Q: The target is the RusA family crossover junction endodeoxyribonuclease from Pyramidobacter piscolens.

Target sequence: MKKNMKSDKPELLSAVSIDALPPSVNHAYCRSRRGTFKTAEAKAWQERAAYELFRARTRQEPYADKVEVRIGMFKRDRRERDLDNLMKLAMDAIQDSGVIRDDRQIYSIVAEKAVGCGRDCLTIEVRTMEQRSDDHADLR

Starting minibinder sequence: MSEDERIDRAFNAMANRFPGIPKNSTLRRYFAEGVKEYASLPPEEAAKALARDFPAITDLEAALRFIREYL

Predicted structure:
């Protein structure tokens, strides 16, 4: 029996709160270029998030198994904004941070948003996934 | 040699010497910005600042040797 020391609940691998949202298509100021370009600002945001996730790591080595991700978008005002572009930037930041080896390890993503929060904020939490505790079929 | 080449060599040496530091343009950029501060500090203070910025570095004596060799 070699599983008895495993935790039943996810372990936090890194977590950050970035006090800015990246630019999005919701910025009408992304002009006549059809507004689909990721700007230097979005890249800078991704680099900041990756660095902060790197610094907040709870393990010294990249985690090699399945992870789950929680993303919270908090908007200062009550204007709505789509989550999908933010999720991609957050996933890219997680991969660049060294918290995990590869974004293919992300098996679950939960993204939530709230408006009218008085400030802009994006939160990212990366955790280990719950271990299967039945018969340990691949272990001999 | 150029300052960029110096920074590249130092960053690659750091990432090779201290496990857990990804070799990517993001971490290189943060290292390059930090070098502005490290170069203005006594070596012992620079090593502490480096470990502050890169917490994967847990051995301050190794950080000090790195600072003295590359910066």
């Amino acid at each position: 029996m070699k599983k008895n020391m495993k935790s039943d609940k996810p372990e936090l691998l890194s977590a950050v709160s970035i006090d800015a949202l990246p630019p999005s298509v919701n910025h009408a100021y992304c002009r006549s270029r059809r507004g689909t370009f990721k700007t230097a600002e979005a890249k800078a945001w991704q680099e900041r998030a990756a660095y902060e996730l790197f610094r907040a790591r709870t393990r010294q080595e990249p985690y090699a198994d399945k992870v789950e991700v929680r993303i919270g978008m908090f908007k200062r005002d009550r204007r709505e904004r789509d989550l999908d572009n933010l999720m991609k930037l957050a996933m890219d930041a997680i991969q660049d941070s060294g918290v995990i080896r590869d974004d293919r390890q992300i098996y679950s993503i939960v993204a939530e948003k709230a408006v009218g929060c008085g400030r802009d904020c994006l939160t990212i939490e990366v955790r280990t996934m719950e271990q299967r505790s039945d018969d340990h079929a691949d272990l001999r | 040699m150029s300052e960029d080449e110096r920074i590249d060599r130092a960053f690659n040496a750091m990432a090779n010497r201290f496990p857990g530091i990804p070799k990517n343009s993001t971490l290189r950029r943060y290292f390059a910005e930090g070098v502005k501060e490290y170069a203005s500090l006594p070596p012992e203070e620079a090593a502490k600042a480096l470990a502050r910025d890169f917490p994967a570095i847990t051995d301050l004596e190794a950080a000090l040797r790195f600072i003295r060799e590359y910066l």

A: All structures here are computed, and every verdict on binding is a prediction drawn from a modelled interface, not a measurement.

Q: The first swap is A56P, in a binder loop where the alanine only grazes the target's F54 and R57. True or false: it boosts predicted affinity.

A: True, predicted affinity goes up, and this variant becomes the incumbent. P56 rests against the target's F54 and R57, and its backbone forms a hydrogen bond with the target's Q60. The proline ring probably fills the space better than alanine's methyl group, and it may also stiffen the loop in a shape that suits this surface.

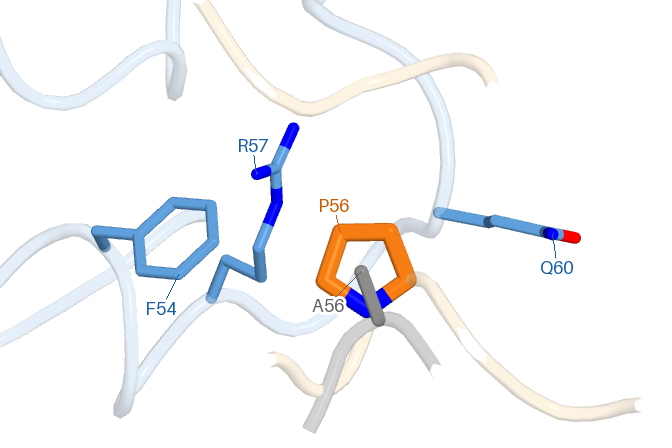
The binder's A56P swap beside the target's F54, R57 and Q60, with the old side chain in gray, the new one in orange and target residues in blue. These views use one predicted model apiece and draw its polar contacts as dashes; a bond that most other predictions lack is treated as absent in the text.

Q: Y30, in the binder's second helix, lies against the target's Y51. Does Y30H improve or worsen modelled binding?

A: It worsens it greatly, so Y30 stays. The variant has no reliable placement on the target, which leaves no new contacts to read. Histidine is aromatic too, but it is smaller and more polar, and it probably cannot replace the broad surface that tyrosine offers to Y51.

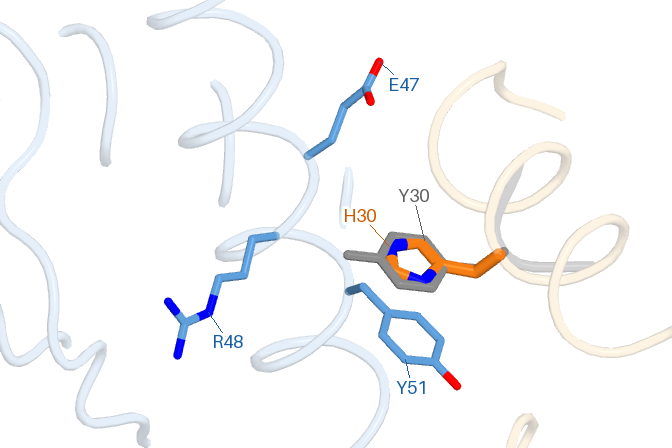
Y30H on the binder, with the target's E47, R48 and Y51.

Q: D53, in the binder's third helix, hydrogen-bonds through its backbone to the target's Y51. Is D53M bad news for predicted binding?

A: Yes, predicted binding suffers, and the aspartate stays. M53 keeps the backbone bond, but the binder's P56 loses touch with the target's R57. One possibility is that aspartate's negative charge suits the nearby target R55 and helps seat the following loop, which a neutral methionine would do less well.

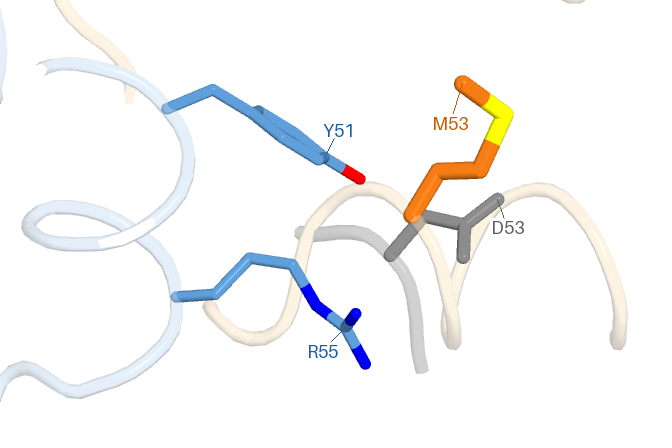
D53M on the binder, with the target's Y51 and R55.

Q: The next variant combines S25W and R52M. The binder's S25, in the second helix, brushes the target's E47, while its R52, in the third, makes a backbone hydrogen bond to the target's R55. Does the pair leave predicted affinity intact?

A: No, predicted affinity drops sharply, and neither swap is kept. The binding arrangement becomes too uncertain to interpret. A bulky tryptophan might crowd the edge of the interface, or losing the arginine might unsettle the third helix, but the two effects cannot be separated.

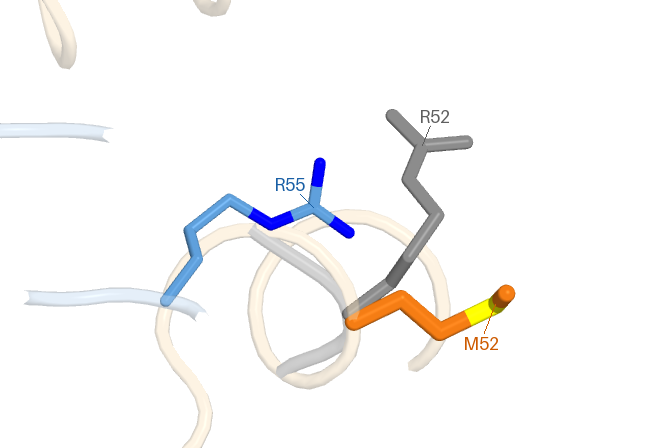
R52M on the binder, overlaid on the earlier design's pose, with the target's R55.

Q: Y30N puts asparagine in place of the binder tyrosine that leans on the target's Y51. Is this variant predicted to lose or gain affinity relative to the incumbent?

A: It is predicted to lose a great deal, and the incumbent stands. No dependable complex emerges. Both histidine and asparagine shrink this side chain and make it more polar, which suggests that the target's Y51 needs a large, mostly nonpolar ring as its partner.

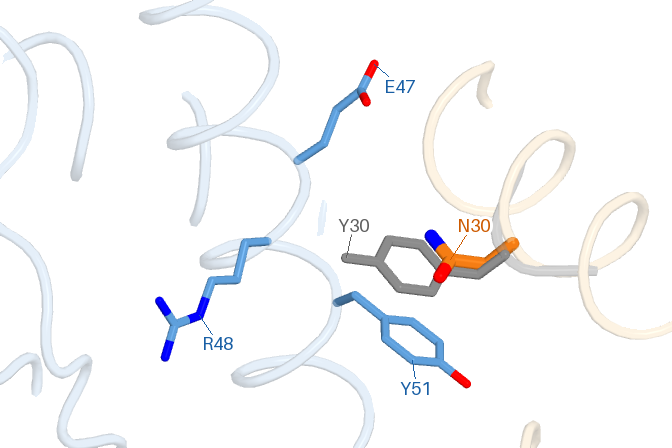
Y30N on the binder, with the target's E47, R48 and Y51.

Q: The binder's F54, in the loop after the third helix, meets a target residue that also happens to be F54. If the incumbent acquires F54Q, which way does predicted binding move?

A: Steeply downward, so the phenylalanine remains. The variant does not settle convincingly on the target. Two phenylalanines in contact shield each other from water, and a flexible, polar glutamine is probably a poor substitute in that hydrophobic pairing.

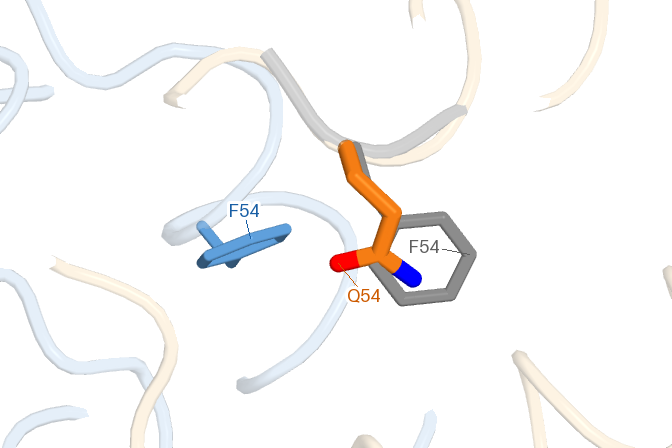
F54Q on the binder, with the target's own F54.

Q: T26, in the binder's second helix, sits against the target's E47. True or false: T26N boosts predicted affinity.

A: False; predicted affinity falls a long way, and T26 is retained. The model cannot place this variant with confidence. The two side chains are similar in size, but threonine is branched near the backbone and carries a methyl group. That compact shape may fit against E47 in a way asparagine's amide cannot.

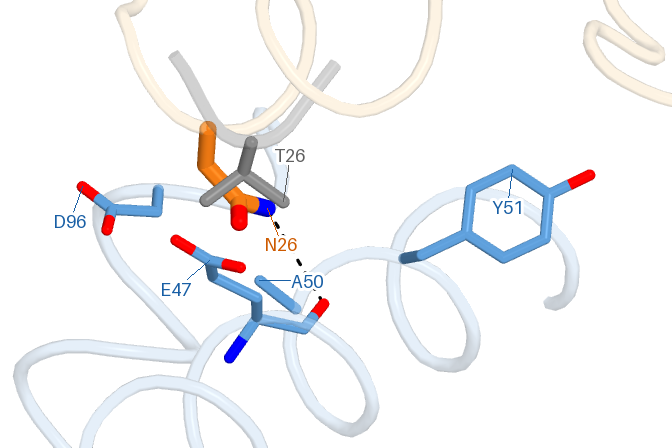
T26N on the binder, with the target's E47, A50, Y51 and D96.

Q: D53Y places an aromatic ring at the binder position whose backbone bonds to the target's Y51. Does that improve or worsen modelled binding?

A: It worsens it by a wide margin, and the swap is dropped. As with methionine, the backbone bond survives while the binder's P56 parts from the target's R57. Both swaps remove the charge and add bulk. The larger penalty here may reflect how hard a rigid ring is to accommodate.

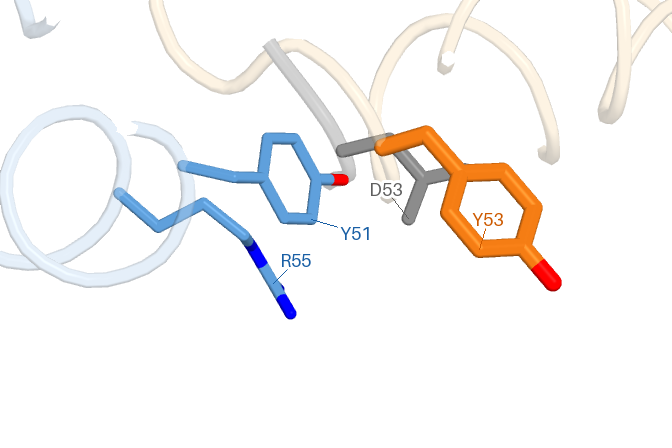
D53Y on the binder, with the target's Y51 and R55.

Q: N24, in the loop before the binder's second helix, hydrogen-bonds to the backbone of the target's D96. Is N24S bad news for predicted binding?

A: Yes, predicted binding suffers badly, so N24 stays. Serine still makes that bond and also nestles against D96. The binder's T26 even gains contact with the target's A50 and a hydrogen bond to D96, although the binder's P56 loses the target's R57. These contacts do not readily explain so large a drop. Perhaps the shorter side chain pulls this end inward at the expense of the fit elsewhere.

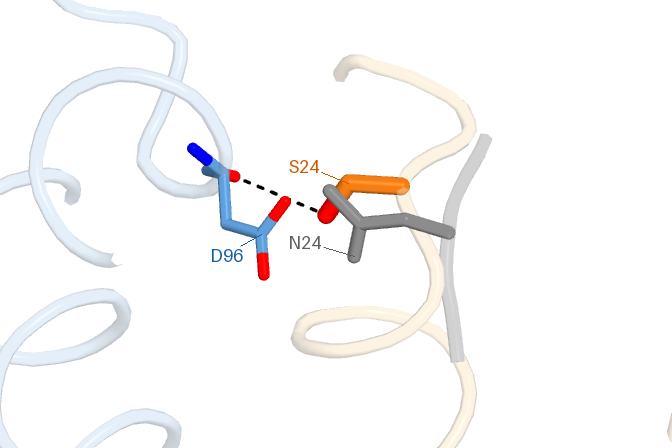
N24S on the binder, with the target's D96.

Q: Now take R29I together with D53S. The binder's R29, in the second helix, forms a salt bridge with the target's E47, and its D53 has the backbone bond to the target's Y51. Does predicted affinity stay intact?

A: No, predicted affinity drops, and both swaps are discarded. I29 only skims E47, while S53 keeps the backbone bond. The binder's Y30 picks up contact with E47, and its P56 again loses the target's R57. The missing salt bridge is a plausible cost, but the other replacements of D53 do harm on their own, so the blame cannot be assigned.

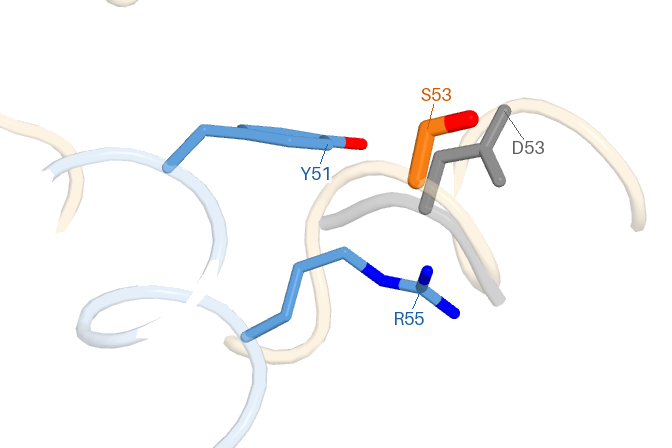
D53S on the binder, with the target's Y51 and R55.

Q: M1P changes the binder's first residue, which has no consistent contact with the target. Does the variant lose or gain predicted affinity against the incumbent?

A: It gains predicted affinity and becomes the new incumbent, carrying P1 along with P56. The proline makes no lasting contact with the target either, so the interface offers no explanation for the gain.

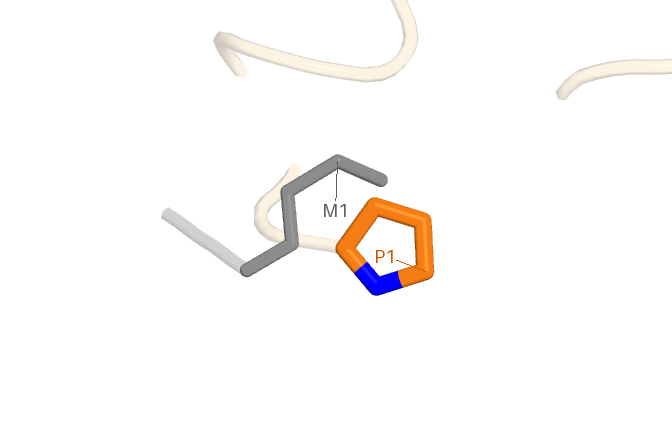
M1P on the binder, with no target residue near enough to be drawn.

Q: P19H and P55Y replace two loop prolines in the binder. P19 lightly touches the target's E61 and P62, and P55 lies against the target's F54, R55 and R57. With both swaps in the incumbent, which way does modelled binding move?

A: Far downward, and both prolines stay. No trustworthy binding arrangement is found. P55 is more closely engaged, so a bulky tyrosine there is the natural suspect. However, either swap could loosen a loop, and neither is tried alone.

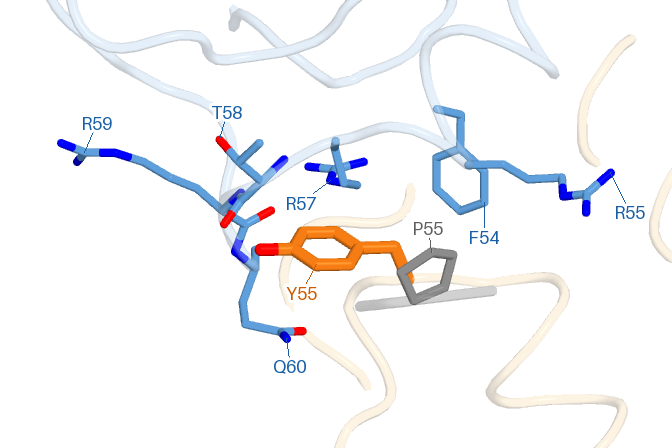
P55Y on the binder, overlaid on the earlier design's pose, with the target's F54, R55, R57, T58, R59 and Q60.

Q: A47, in the binder's third helix, makes no regular contact with the target. True or false: A47V boosts predicted affinity.

A: False; predicted affinity goes down, so the alanine is kept. Valine does not engage the target either, and contacts do not account for the loss. It generally suits helices less well than alanine, so it may disturb the binder's own fold.

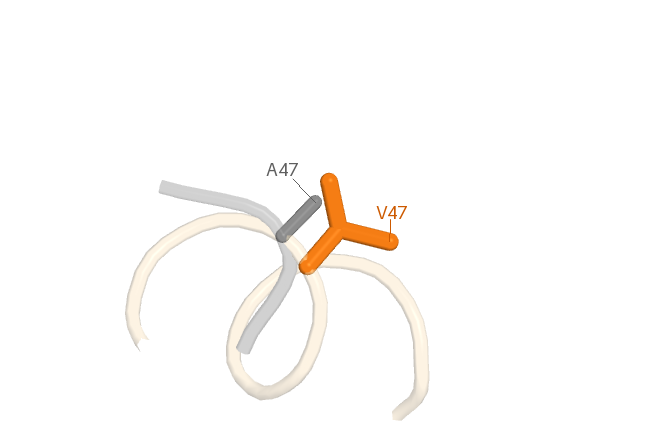
A47V on the binder, with no target residue within drawing range.

Q: The next variant pairs L27I with F66I. The binder's L27, in the second helix, presses against the target's Y51 and F54, while its F66, in the fourth, has no stable target contact. Does the pair improve or worsen predicted binding?

A: It improves it, and both swaps join P1 and P56 in the new incumbent. I27 meets the same aromatic residues as leucine did, and I66 stays out of the interface. Isoleucine's different branching may fit those rings better, or I66 may adjust packing within the binder. Neither swap can take the credit alone.

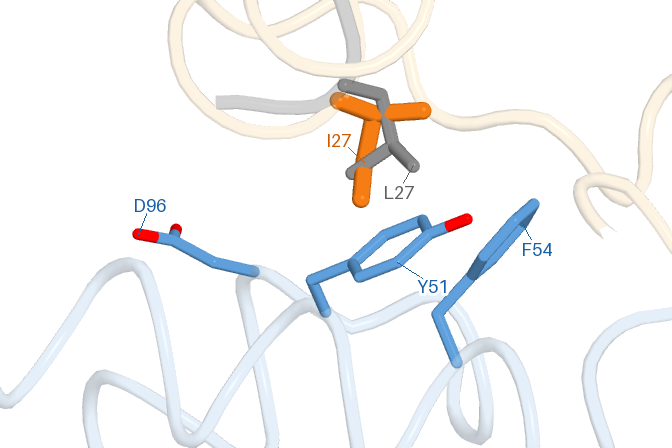
L27I on the binder, with the target's Y51, F54 and D96.

Q: The binder's I27 now rests on the target's Y51 and F54. Is I27N bad news for predicted binding?

A: Yes, predicted binding suffers heavily, and I27 remains. The modelled complex is no longer reliable. Leucine and isoleucine both give these rings a hydrocarbon surface, whereas asparagine probably leaves a polar amide in a greasy spot without good hydrogen-bonding partners.

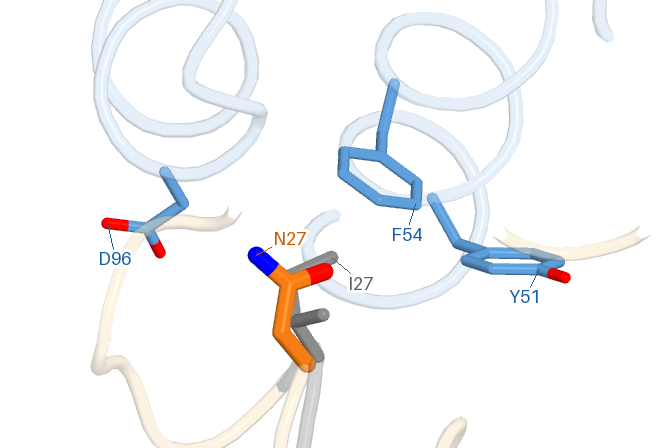
I27N on the binder, overlaid on the earlier design's pose, with the target's Y51, F54 and D96.

Q: A63, in the binder's fourth helix, has no persistent contact with the target. Does A63G leave predicted affinity intact?

A: Yes, predicted affinity is about the same, and with no clear gain the incumbent keeps its alanine. Glycine also stays clear of the target, and the lost methyl group seems to matter little here.

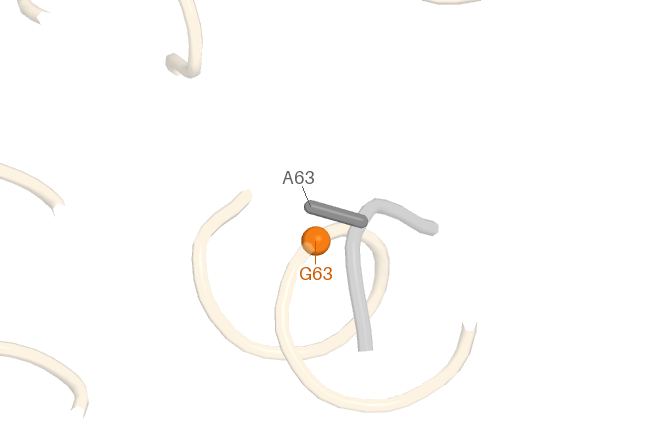
A63G on the binder, with no target residue close enough to appear.

Q: Which design comes out best overall?

A: The one carrying M1P, L27I, A56P and F66I. It is predicted to bind far better than the starting design, and its interface is modelled with confidence.

Final sequence: PSEDERIDRAFNAMANRFPGIPKNSTIRRYFAEGVKEYASLPPEEAAKALARDFPPITDLEAALRIIREYL

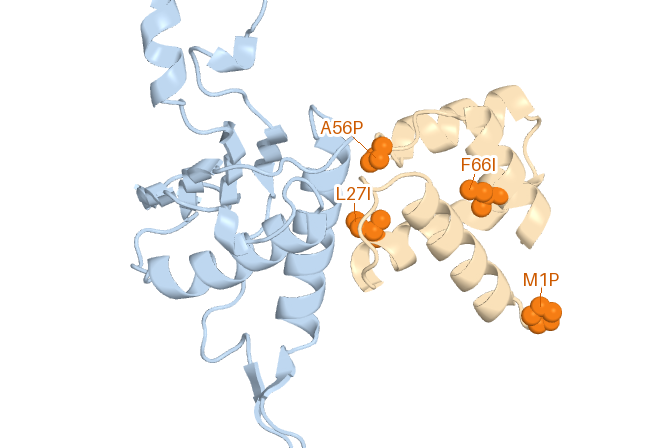
The whole final complex, with the target in pale blue, the binder in pale orange and the side chains that differ from the start as orange spheres.

Q: What does this target want from a binder?

A: The predictions favor hydrophobic cover for the target's Y51 and F54. The binder supplies it with a branched aliphatic side chain at 27, large aromatic rings at 30 and 54, and support from I21 and P22. Its compact prolines at 55 and 56 fit against the target's F54 and R57, with P55 also reaching R55.

Around that core, the predictions favor asparagine at binder position 24 for the backbone of the target's D96, threonine at 26 against the target's E47, and aspartate at 53. The binder's R29 adds a salt bridge to E47, though its value is never isolated. Backbone hydrogen bonds join the binder's G20, R52 and D53 to the target's R57, R55 and Y51, respectively.

The predictions disfavor smaller or more polar replacements at binder positions 27, 30 and 54, bulky neutral side chains at 53, and even the mild-looking N24S and T26N. Keeping a hydrogen bond or adding contacts does not guarantee better modelled binding, and positions outside the interface can still shift it either way.